# A minibinder for a bacterial DUF4258 protein

The target is a bacterial DUF4258 domain-containing protein.

Target sequence: MKIKDSDIHHHLNVRMLQRGISKEEIEITINKGWSVEDVKEGTIGKTFVFPYNNYWEGKYYKEKEVTAYYKMKEEKIILLTTKARYGKSFKKGGH

Starting binder: SARRIVEALLDALDAAQAQTILEYEDNKGISKEIVDQILDFLNFLDREIRRRFKDVLQEEEDDQ

Predicted structure:
């Protein structure tokens, strides 16, 4: 599914910038990611690992793991929060 | 470990943000002004914790 700018709460945009997360990465994570366990009822969590091979805050990382938490309301996506981790050899997918 | 404690704190802030947005979207009587104030404060706390404990959050991967 596509994420429009209007689907993103203003305060979430601030968090995305601080964590280096793009709207496009959230779209890919929601569409291709695997489910996050232990989410609140009625909410969905998805995780996806991206190649990064770049510097973040002065350190080099091979991969970036993006997690998005959202809810569906009348076919609209309500983004709740998103986070990123930078590292190497992140676990990918469940079995 | 100190890293796990700091990460648990950040996770709690993420959970609070998600709950705040859920309460607002479910129209549970919270004004947008209060929601904006809570979310602004949560963003401030997240930034402060990451800045203050930056070395703790990065330490284990840098030692190798």
């Amino acid at each position: 599914m596509k994420i429009k700018d209007s689907d993103i709460h203003h305060h979430l945009n601030v968090r995305m910038l601080q964590r280096g997360i793009s709207k496009e990465e959230i779209e890919i994570t929601i569409n291709k990611g695997w489910s996050v366990e232990d989410v609140k009822e009625g909410t969905i969590g998805k995780t996806f690992v991206f190649p990064y091979n770049n510097y973040w805050e002065g350190k080099y990382y091979k991969e970036k793991e993006v997690t998005a938490y959202y809810k569906m309301k009348e076919e609209k996506i309500i983004l709740l929060t998103t986070k990123a981790r930078y590292g190497k050899s992140f676990k990918k997918g469940g079995h | 470990s100190a890293r796990r404690i700091v990460e648990a704190l950040l996770d709690a802030l993420d959970a609070a943000q998600a709950q705040t947005i859920l309460e607002y979207e479910d129209n549970k009587g919270i004004s947008k002004e209060i929601v904006d104030q809570i979310l602004d404060f949560l963003n401030f706390l997240d930034r402060e914790i990451r800045r203050r404990f930056k070395d703790v959050l990065q330490e284990e991967e840098d030692d190798q």

All structures and binding outcomes here come from prediction, and none is measured.

## Helix 1 and the binder's far end

What is your call on R47F with E61R: keep, cut, or indifferent? Indifferent; predicted binding is flat. Position 47 only grazes target Q18 with either side chain, and R61 merely brushes target R85, where the binder's glutamate had no lasting partner. The starting design remains the template, the best so far and the basis of the next mutant.

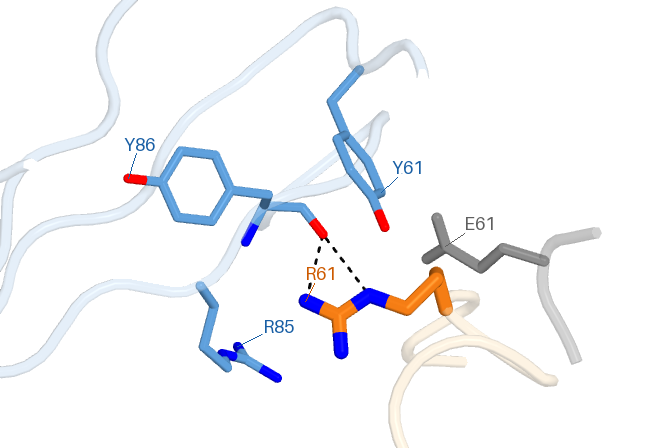
E61R near target Y61, R85 and Y86, with the old binder laid onto the new pose, the old side chain gray, the new one orange and target residues blue. Each close-up shows one of several predicted models, with close polar atoms joined by dashes; a bond that most other predictions lack is treated as absent in the text.

Do L10E and A15E weaken the interaction? No, it is predicted to tighten. Position 10 has no stable contact before or after, but E15 reaches target K40, which alanine did not, lying against it and forming a salt bridge. That charge pair is the likelier cause, though the swaps are not tested apart. Both enter the template.

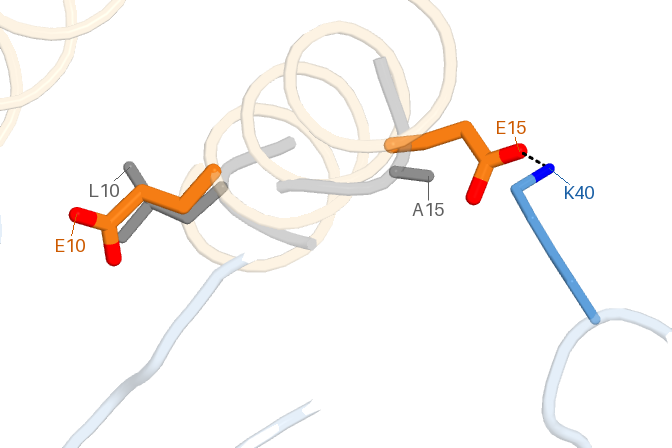
A15E and L10E, shown with target K40.

How do Q17H, I21R, R47Q and E61R affect affinity? Computed affinity decreases. In the template, Q17 hydrogen-bonds to target R15, T81 and the L80 backbone, and I21 rests on target L80, while positions 47 and 61 make little contact. The mutant cannot be placed reliably, so we can only infer that disturbed hydrogen bonds or a charge against leucine do the harm.

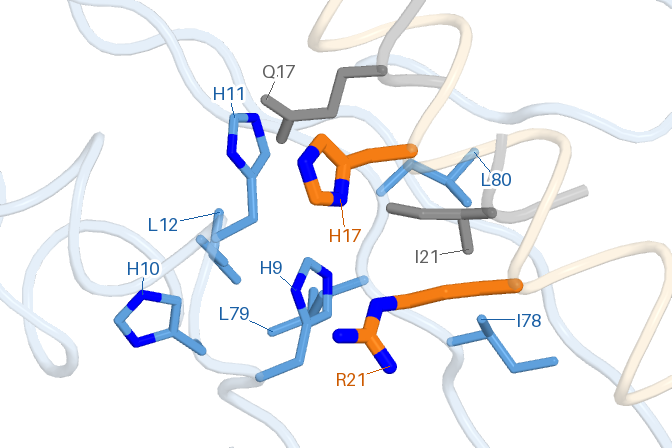
Q17H and I21R beside target H9 to L12 and I78 to L80.

Does the mutant carrying D14R and Q58D lose affinity? Yes, predicted affinity is lost. D14 forms salt bridges with target R15 and R19, whereas Q58 only skims target E57 and Y61. An arginine facing those arginines would plausibly be repelled, but there is no dependable model of the complex to confirm it.

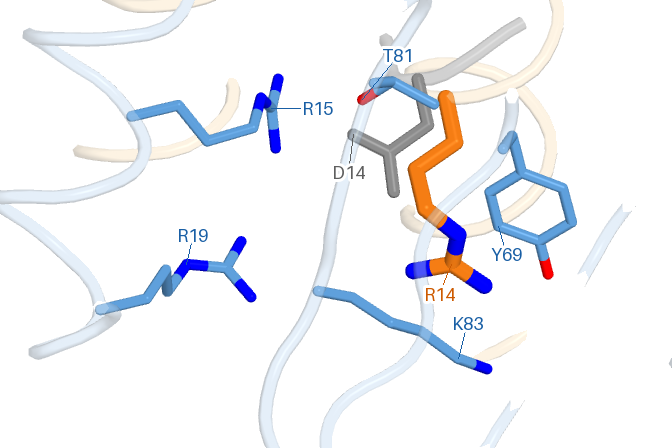
D14R among target R15, R19, Y69, T81 and K83.

Should I21M and K54Y go into affinity maturation? They are optional; modelled binding seems unaffected. Methionine keeps the contact with target L80 and extends to H9, while tyrosine, like the lysine before it, leans on target E57 and hydrogen-bonds to its backbone. The extra reach brings no evident benefit, and the template stays as it is.

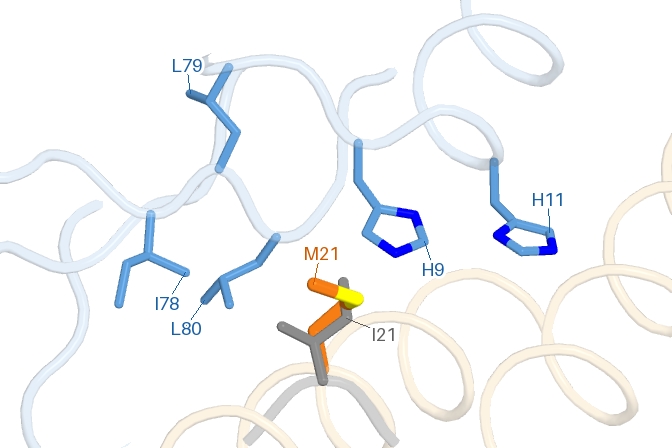
I21M with target H9, H11 and I78 to L80.

## Helix 2 and the neighbouring L80 patch

Would you keep L22Y with N43Q, cut them, or shrug? Cut; predicted binding worsens. L22 sits against target L80, and N43 is closely fitted to a target helix, touching V14 and hydrogen-bonding with the H11 backbone, R15 and, through its own backbone, Q18. Either larger side chain might spoil the fit, though the mutant's placement is uncertain.

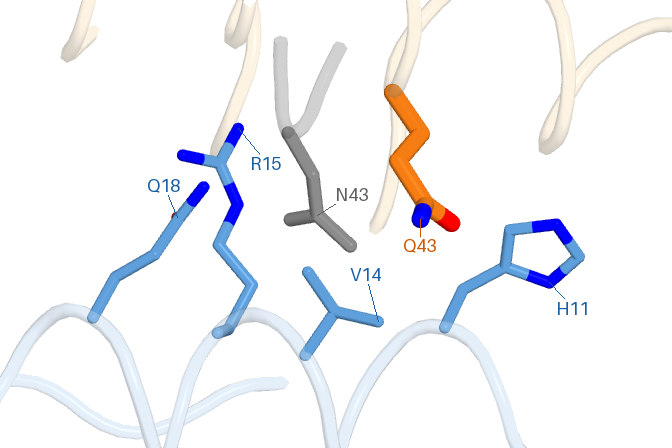
N43Q against target H11, V14, R15 and Q18.

Do I21T, L39N, N43M and Q58F loosen the interaction? Yes, the prediction is far weaker, and no trustworthy pose emerges. Small polar residues replace I21, which covers target L80, and L39, which covers target H11. Methionine cannot reproduce the side-chain hydrogen bonds of N43, while Q58 has little contact to lose. Several losses may be adding up.

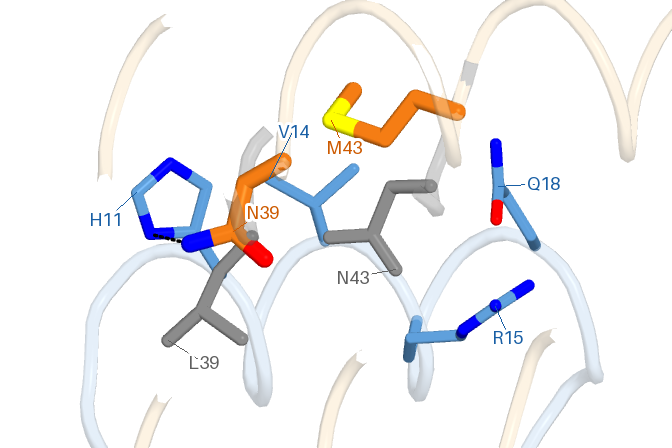
N43M and L39N with target H11, V14, R15 and Q18.

What do I21M, D40S, K54L and D63N do to affinity? Predicted affinity increases, and all four join the template. M21 again spans target H9 and L80, and L54 stays against target E57 without lysine's backbone hydrogen bond. Position 40 still hardly meets target H11, and 63 remains free. Elsewhere, binder D11 gains a salt bridge to target R85. Since I21M also appears in a neutral mutant, the contacts single out no cause.

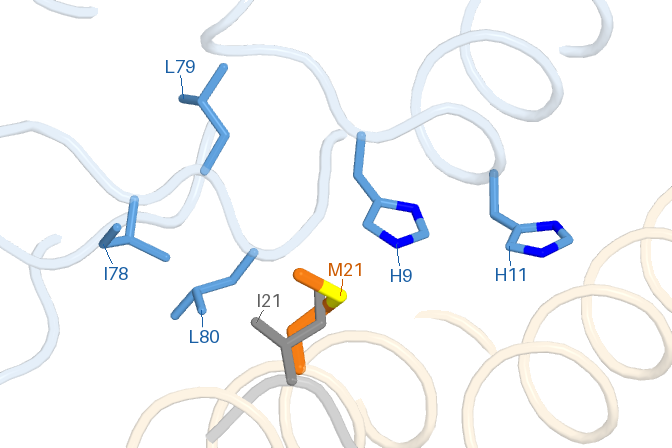
I21M beside target H9, H11 and I78 to L80.

Does the mutant with L42D and N43Y give up affinity? Yes, the computed loss is large. L42 scarcely touches target R15, but an aspartate there could destabilize the binder's own helix, and tyrosine may be too bulky for the niche N43 occupies. No reliable pose settles the matter. Each N43 replacement accompanies a loss, although always alongside other swaps.

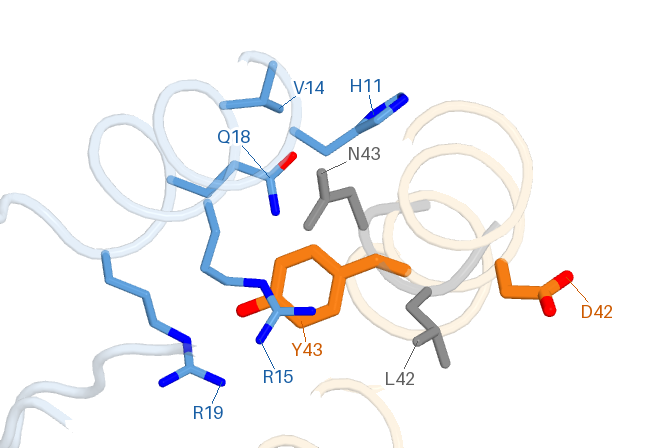
N43Y and L42D laid onto the earlier design's pose, with target H11, V14, R15, Q18 and R19.

## Helix 1 along the target's strands

Do E7L and D14V belong in the maturation round? Yes; they seem to boost predicted binding, and the template takes both. L7 largely lets go of target R85, which glutamate lay against. V14 gives up the salt bridges to target R15 and R19 and nestles against Y69 and K83, while binder E10 picks up target R19. Position 14 apparently can do without its negative charge when a compact hydrophobic group fits there and another acid serves the arginine.

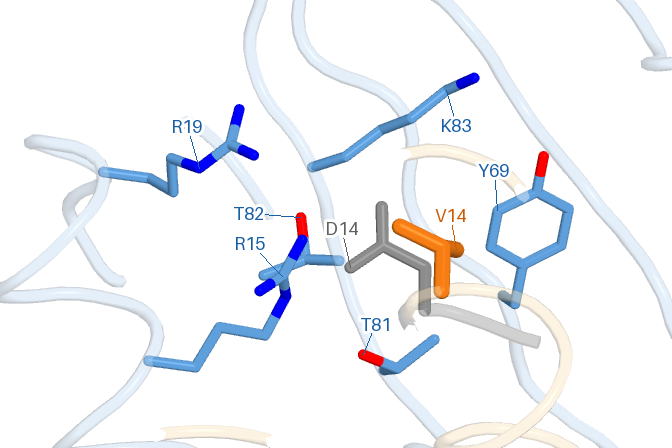
D14V among target R15, R19, Y69 and T81 to K83.

Keep, cut, or indifferent for L22H with R50W? Cut; modelled binding is far worse. In this template L22 touches target K40, T43, K71 and L80, but histidine retains only K71. W50 still lies on target R19, yet loses arginine's salt bridge to target E57. Both losses may matter, and removing a positive charge beside target R19 does not rescue the mutant.

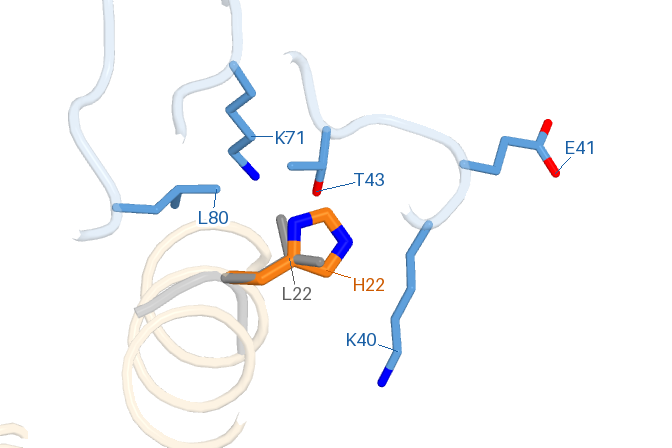
L22H with target K40, E41, T43, K71 and L80.

Do L22V and L39I weaken the interaction? Yes, it is predicted to weaken. I39 meets target H11 as leucine did, but V22 keeps only target L80, and binder Q19 stops resting on target K40. Valine is probably too short for this site, and both new side chains are branched near the backbone, which suits helices less well.

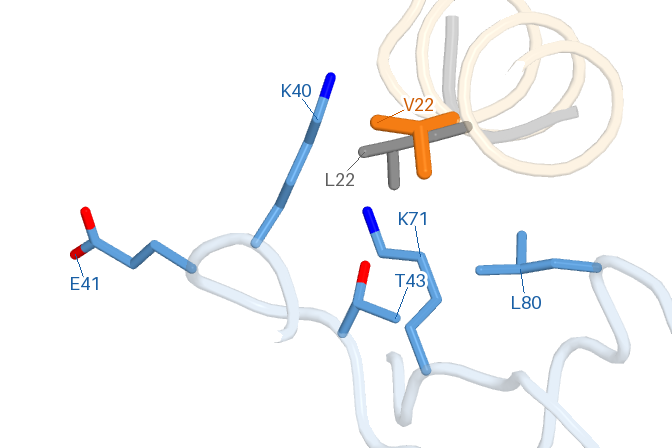
L22V with target K40, E41, T43, K71 and L80.

How would you rate the effect of D11E with E25G? There is no discernible effect on computed affinity, so neither is adopted. E11 keeps the salt bridge to target K83 and drops the one to R85. Glycine gives up glutamate's contact with target I78 and only grazes K73. Those lost contacts seem dispensable, unless E11's added packing against target K83 compensates.

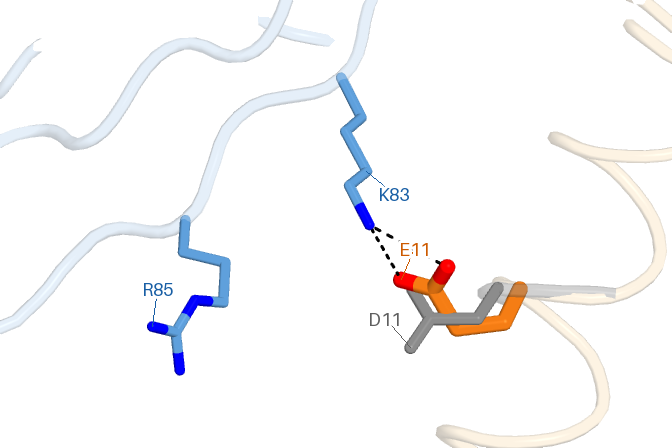
D11E beside target K83 and R85.

## The helix ends and the tail

Is affinity lost with E25H and E60D? No, the mutant gains predicted affinity and becomes the template. H25 lies on target I78 as glutamate did, perhaps offering it a better surface. In the tail, E60 only brushed target K88, whereas D60 forms a salt bridge with target K59. Either swap could supply the gain.

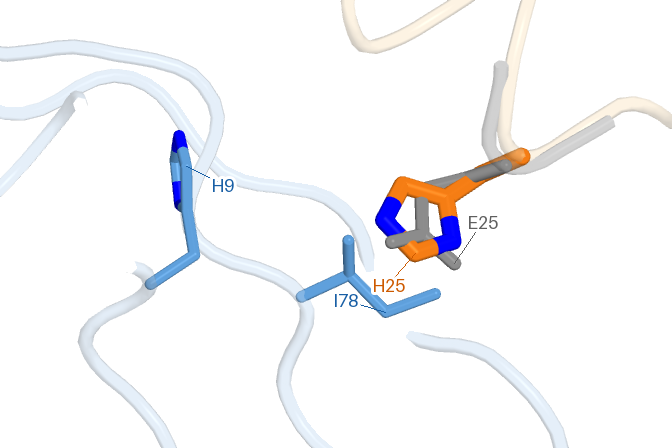
E25H near target H9 and I78.

Should D26E and N63D go forward for maturation? They are optional; predicted binding seems unchanged, and the template stands. Either acid at 26 pairs with target K71, and either residue at 63 rests on target F90. Similar side chains here preserve the same contacts.

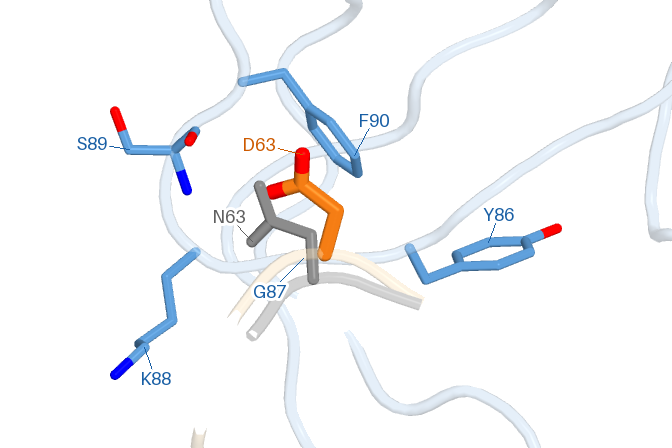
N63D beside target Y86 to F90.

What is your verdict on D11E, M21A, R47L and N63V? Cut; binding is expected to worsen. E11 still pairs with target K83, and position 47 stays marginal to target Q18. However, A21 keeps target L80 without reaching H9, and V63 leaves target F90. That lost packing is the likelier explanation, since D11E also appears in a neutral mutant.

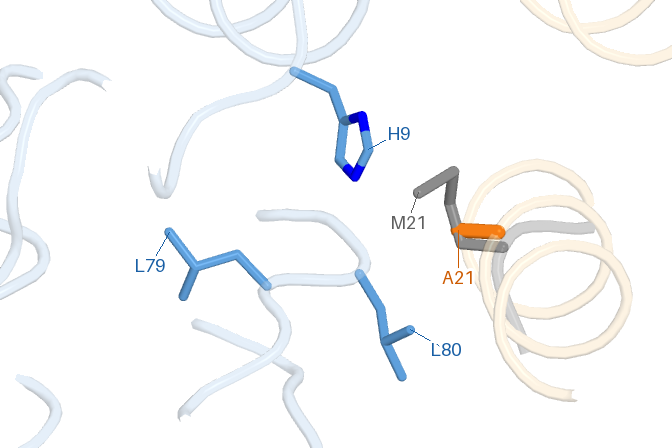
M21A with target H9, L79 and L80.

Do Q19M and R50H weaken the binder's hold? Yes, the modelled interaction weakens greatly. M19 touches target K40 but loses glutamine's hydrogen bond to it. H50 hydrogen-bonds to target R19 and W56 and contacts Y86, but forfeits the salt bridge to E57. The binder shifts, and its Q58 loses hydrogen bonds to target E57 and K59. New salt bridges elsewhere apparently cannot repay these losses.

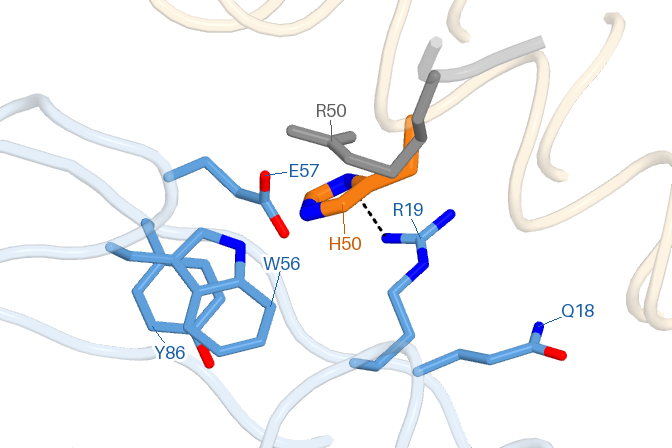
R50H among target Q18, R19, W56, E57 and Y86.

## The whole interface

The best design is the template that emerges from E25H and E60D, and it is predicted to bind far better than the start. It carries E7L, L10E, D14V, A15E, I21M, E25H, D40S, K54L, E60D and D63N.

Final binder: SARRIVLALEDALVEAQAQTMLEYHDNKGISKEIVDQILSFLNFLDREIRRRFLDVLQEDEDNQ

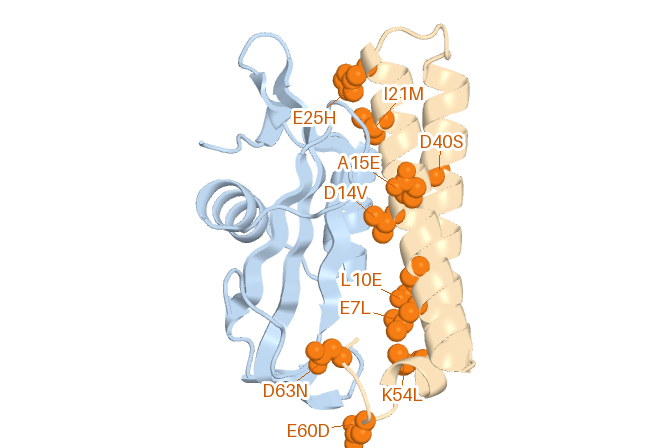
The final complex, with the target pale blue, the binder pale orange and side chains that differ from the start as orange spheres.

So what does this target want? The predictions favor acids facing its basic residues: binder E10 and D46 at target R19, D11 at K83, E15 at K40, D26 at K71 and D60 at K59. Between them they favor well-sized hydrophobic groups, with binder V14 on target Y69 and K83, M21 across H9 and L80, L22 by K40 and L39 on H11.

They also favor keeping the binder's hydrogen-bonding amides Q17, Q19 and N43, and its R50 opposite target E57. Mutants with arginine at 14 or 21, a small residue at 21, aspartate at 42, or a replacement for L22, N43 or R50 all fare worse in prediction. Because those swaps always come in groups, each is a choice to avoid on shared evidence.